Designing a minibinder for an Erysipelotrichales DUF739 family protein

Target, the DUF739 family protein (possibly one domain of it): MGVRANTKISMEYTFDYSKLRGRIREICNTEEAWAVKMGFSDYTKSMRLNNKSNFKSNEIMRCCEILKINKEDIGLYFFTIKN

Starting binder: GLSKKEIFKMAADEIIKESGLVSDIAEAAKNSILERSDVNSMSDKDVKVLLQMLKDILEQGKQE

Predicted structure:
Amino acid sequence: MGVRANTKISMEYTFDYSKLRGRIREICNTEEAWAVKMGFSDYTKSMRLNNKSNFKSNEIMRCCEILKINKEDIGLYFFTIKN
Amino acid sequence: GLSKKEIFKMAADEIIKESGLVSDIAEAAKNSILERSDVNSMSDKDVKVLLQMLKDILEQGKQE
């Protein structure tokens, strides 16, 4: 039986980024254009948007600036738990 | 007993207070979760996941 002995390394949670992806396309047209504005490689973009790694706090703030997301909506775009 | 919303709010407020940090991201995440229509239907696992997320956000802020 598997044990999460290394939980301090990563957390097993996934987020529903559907609204974020929609906003990205609305404002930047493509995820690639958005990634360029974020300073993300294609690898980092994929890792963030596919729940392979978490957005950092400064990345969330930068993303909100680029995508014109108000602070009260941050949870909607970045912290909606995937069922 | 307390509702899941109340349990989450109390624990989240304590985590933020104990961090000693002012984090707009952590507060925004907390408030967005509290305003969900299904907040009281969350499982114990979901509550634990969201509280750990807040801890991660705050820990990341300390390293910046």

All structures and outcomes here are computed predictions, and none comes from an experiment.

1. Is I25V worth making? Binder I25, in helix 2, has no clear partners, because the starting design cannot be reliably placed on the target. Result: Not for binding; little change is expected. V25 rests against target I60, M61 and F79, but the starting binder remains the working design.

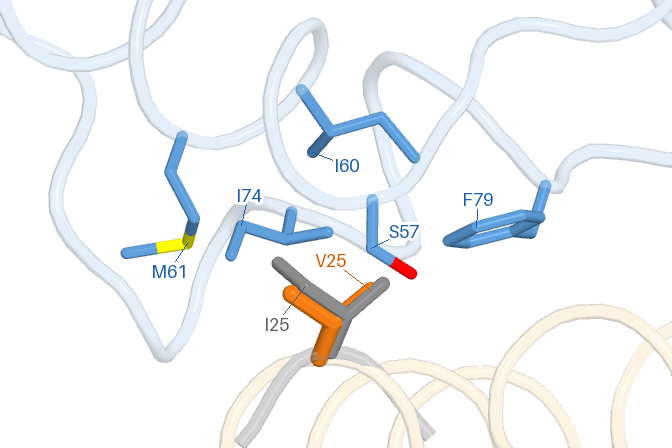
I25V with target I60, M61 and F79; close-ups show the old side chain gray, the new one orange and target residues blue. These views use one predicted model apiece and draw its polar contacts as dashes; some don't hold up in repeat predictions, and the text doesn't count them.

2. Does D56E, at a helix 3 position with no established contacts, help or harm the binder? Result: Neither, by prediction. Placement stays uncertain, and lengthening the side chain while keeping its charge seems to change little.

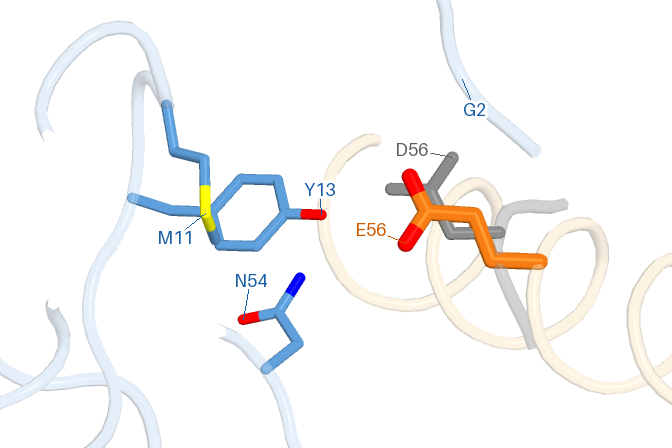
D56E with target M11, Y13 and N54.

3. Would the binder hold the target more or less tightly with I25L, which exchanges the unplaced isoleucine for its isomer? Result: About the same, as modelled. No reliable contacts emerge, and the two hydrophobic residues are probably too alike to matter here.

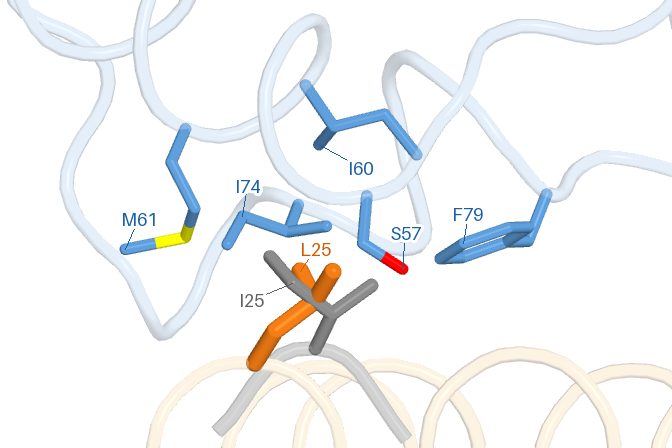
I25L with target I60, M61 and F79.

4. How would binding shift with Q52W, replacing a helix 3 glutamine that has no known partner? Result: It is not expected to shift. Tryptophan offers a broad aromatic surface, but the candidate still finds no definite position on the target.

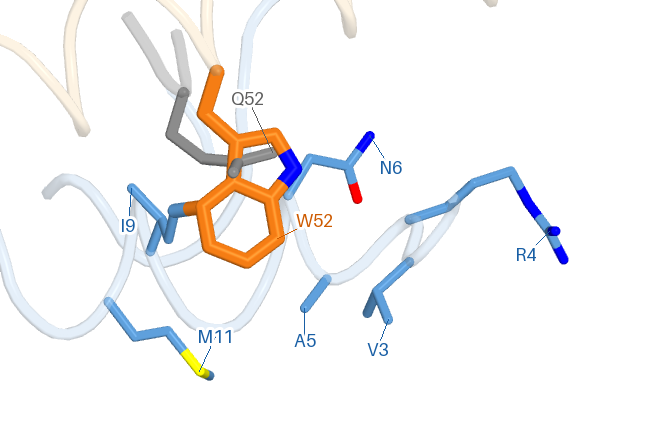
Q52W with target N6, I9 and M11.

5. Is A28Y worthwhile in helix 2, where the alanine's contacts are undefined? Result: Probably not; binding is predicted to fall. Tyrosine may be too bulky here, though there is no dependable model of the complex to confirm it.

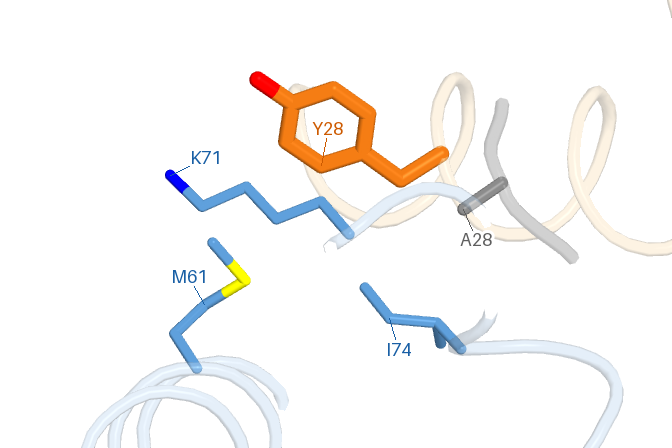
A28Y with target M61, K71 and I74.

6. Does M53Q help or harm, at a helix 3 methionine with no assigned contacts? Result: Neither, in the prediction. The candidate remains unplaced, so it says little about how a polar residue would fare here in a formed interface.

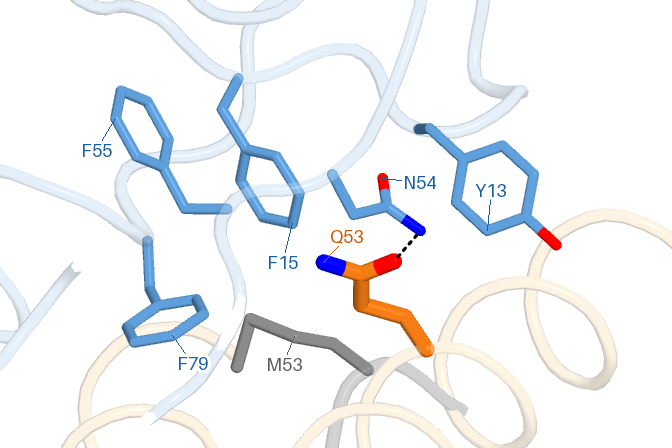
M53Q with target Y13, F15 and F79.

7. Would R36L, removing a helix 2 charge with no clear partner, strengthen or weaken the binder's hold on the target? Result: Neither is expected. L36 only grazes target T80, probably too lightly to count.

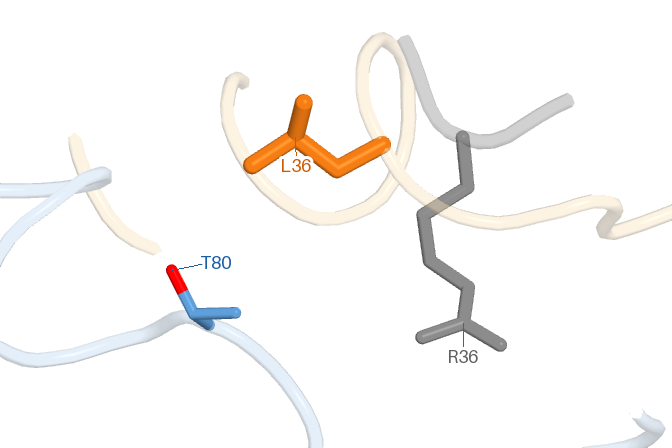
R36L with target T80, the old binder overlaid on the new pose.

8. How would binding respond to D56L, which makes the unplaced helix 3 aspartate hydrophobic? Result: It is predicted to weaken. No trustworthy contacts explain this, but since glutamate is tolerated, the position may prefer a polar residue.

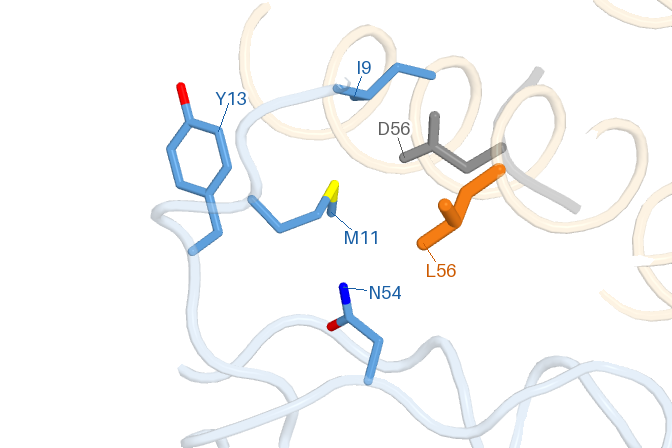
D56L with target M11, Y13 and N54.

9. Is D56N, turning that same aspartate into a neutral amide, worth making? Result: Not for binding, where no real change is expected. N56 brushes target N54. Across these three replacements, polarity seems to matter more than charge.

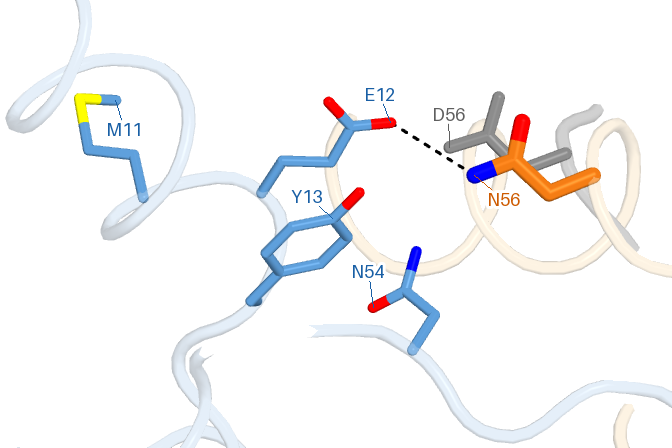
D56N with target M11, Y13 and N54.

10. Does I25S help or harm, putting a small polar residue where isoleucine still lacks defined partners? Result: It harms predicted binding. The complex stays uncertain, but the tolerance for valine and leucine suggests that this position needs a hydrophobic side chain.

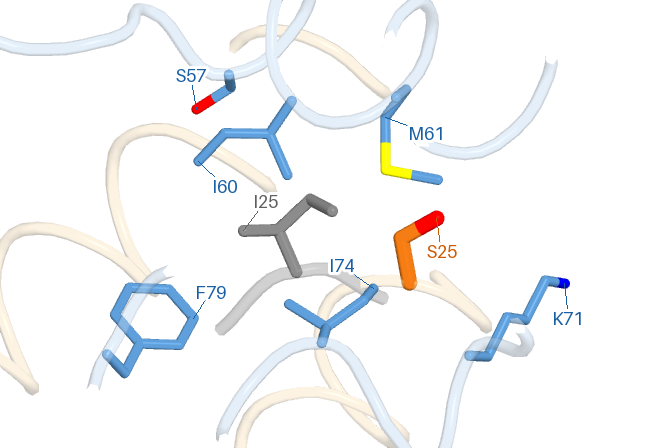
I25S with target I60, M61 and F79.

11. Would the binder fare better or worse with Q60M, at a glutamine late in helix 3 with no settled contacts? Result: Neither, as computed. Binder M60 lies against target K56, a contact that apparently adds little.

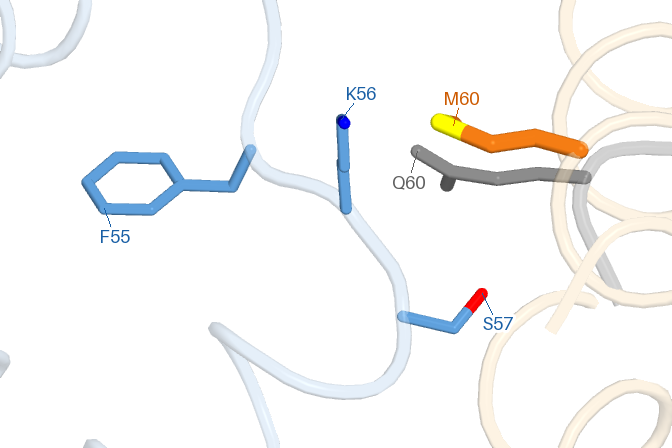
Q60M with target F55, K56 and S57.

12. How would binding shift with R36G, which removes the unplaced arginine side chain altogether? Result: It is expected to weaken. No reliable contacts appear. Since leucine is tolerated, glycine's tendency to loosen helices is a likelier cause than the lost charge.

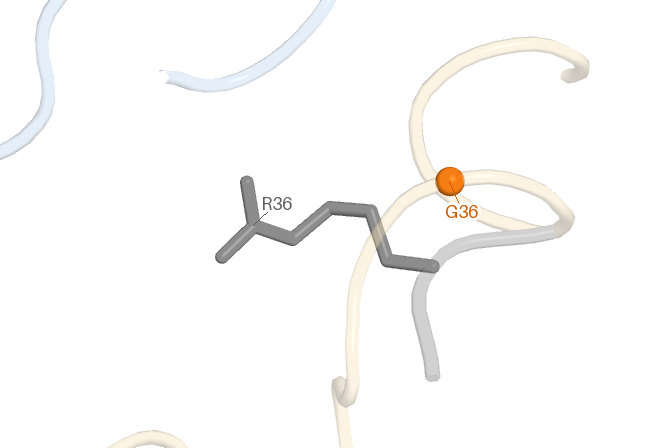
R36G, the old binder overlaid on the new pose, with no target residue near enough to draw.

13. Is S32Q worthwhile? The working design is still the starting binder, whose helix 2 serine has no defined partner. Result: Yes, a large gain in binding is predicted, and this candidate becomes the working design. Q32 packs against target G75 and F79 and hydrogen bonds to T80 and the backbone of L76. Glutamine probably reaches polar groups that serine cannot, anchoring the binder in one position.

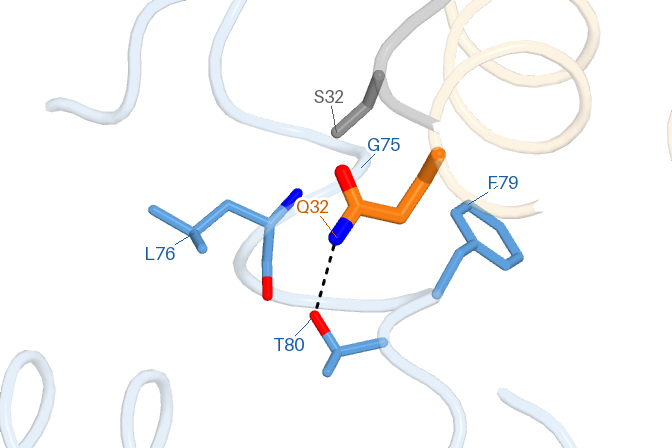
S32Q with target G75, L76, F79 and T80.

14. Does D46T help or harm? Binder D46, in helix 3, touches target M11 and Y13 and hydrogen bonds to the backbone of E12, close to that residue's negative charge. Result: It helps predicted binding and joins the working design. T46 keeps the backbone bond, adds another hydrogen bond to target E12 and packs against it. Binder K45 also meets E12, while binder V49 and L50 move from target M11 to Y13. Relief of charge repulsion is the likely reason.

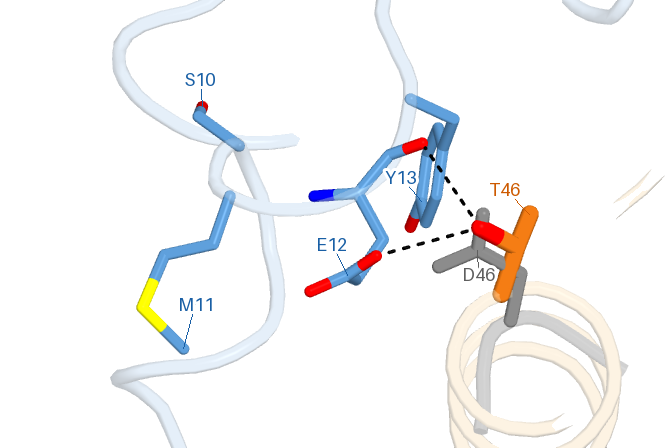
D46T with target M11, E12 and Y13.

15. Would I25M tighten or loosen binding, now that binder I25 sits against target S57, I60, M61 and F79? Result: Binding is predicted to loosen, so isoleucine stays. M25 keeps those partners and adds target I74, but the binder shifts. Despite some new contacts elsewhere, binder Q32, S37 and K45 lose their packing against target F79, I81 and E12, respectively. The longer side chain may disturb the overall fit.

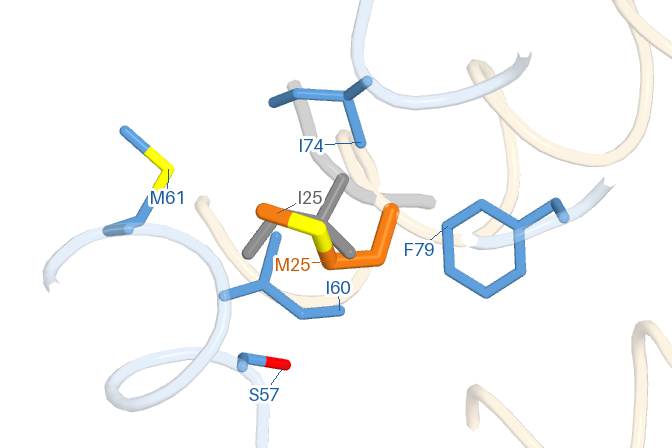
I25M with target S57, I60, M61, I74 and F79.

16. How would binding shift with L50A, shortening a helix 3 leucine that rests on target Y13? Result: It is predicted to weaken sharply, and leucine is kept. A50 hardly reaches Y13. Binder D24 gains contact with target K71, but binder T46 loses its packing and backbone bond with target E12, and binder S37 leaves target I81. Leucine's bulk probably supports this whole region.

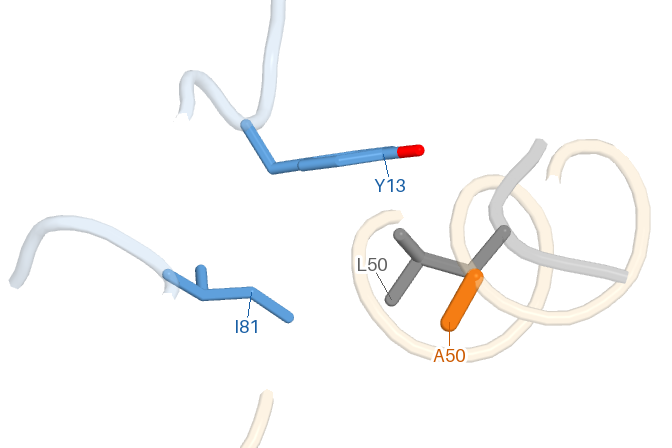
L50A with target Y13 and I81.

17. Is Q32F worth making, where glutamine touches target G75 and F79 and hydrogen bonds to T80 and the L76 backbone? Result: No; binding is predicted to fall steeply, so glutamine stays. F32 touches target G75 and L76, but its ring can make neither hydrogen bond. The binder shifts, and its T46 loses the bond to the target E12 backbone. Hydrophobic bulk seems a poor substitute for the amide.

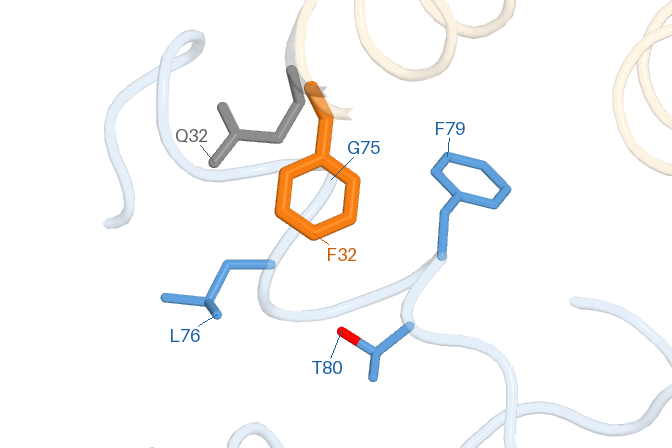
Q32F with target G75, L76, F79 and T80, the old binder overlaid on the new pose.

18. Does V49A help or harm, trimming a helix 3 valine that leans on target Y13? Result: It helps, as modelled, and is carried forward. A49 contacts both target E12 and Y13, although binder T46 gives up its bond to the E12 side chain. Alanine may let the helix sit closer to this part of the target, and it also favors helices more than valine does.

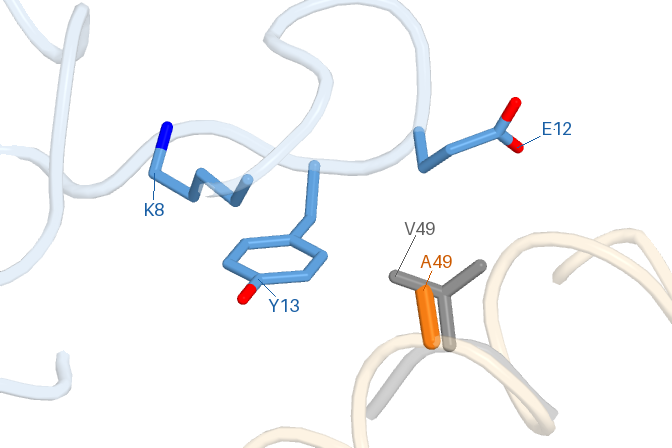
V49A with target K8, E12 and Y13.

19. Would the binder gain or lose from A29F, enlarging a helix 2 alanine that lies against target F79? Result: It loses heavily in predicted binding, so alanine stays. F29 reaches target F15 as well as F79, and binder R36 and Q60 gain contacts. However, binder Q32 and T46 lose their hydrogen bonds to target T80 and the E12 backbone, respectively. The ring probably crowds a closely fitted spot.

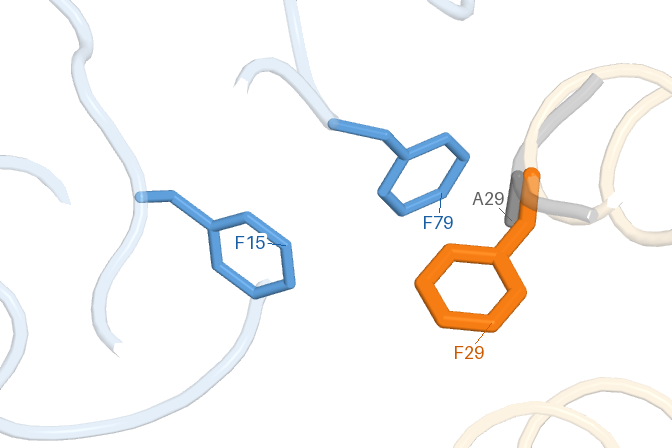
A29F with target F15 and F79.

The best design in this series carries S32Q/D46T/V49A, with a confidently modelled interface and far better predicted binding than the start: GLSKKEIFKMAADEIIKESGLVSDIAEAAKNQILERSDVNSMSDKTVKALLQMLKDILEQGKQE

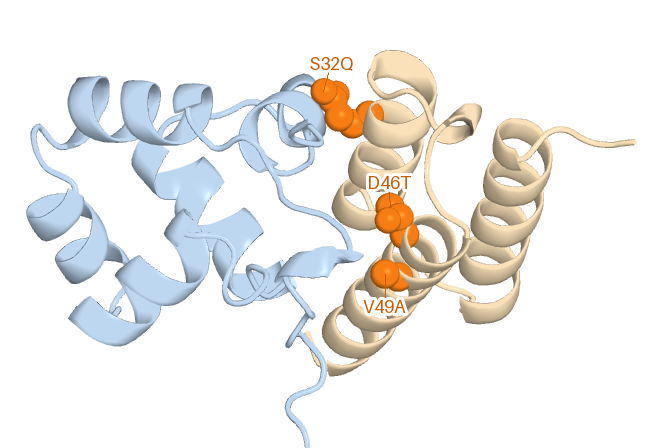
The final complex, with the target pale blue, the binder pale orange and the side chains that differ from the start as orange spheres.

The predictions favor a binder that covers the target's hydrophobic residues and secures them with a few polar contacts. The clearest preference is for glutamine at binder position 32, touching target G75 and F79 and hydrogen bonding to T80. Beside target E12 and Y13, they favor a neutral threonine at binder position 46, a small alanine at 49 and a full-sized leucine at 50. Position 25 suits a branched hydrophobic residue facing target I60, M61 and F79, while position 29 suits alanine against F79.

The final model also places binder M53 against target Y13, F15 and F79, gathers binder I33, S37 and M42 around target I81, and forms salt bridges from binder D24 and K45 to target K71 and E12, though no candidate establishes their worth. The predictions disfavor aromatic rings at binder positions 29 and 32, methionine at 25, aspartate at 46 and alanine at 50. With less structural support, they also argue against serine at 25, tyrosine at 28, glycine at 36 and leucine at 56.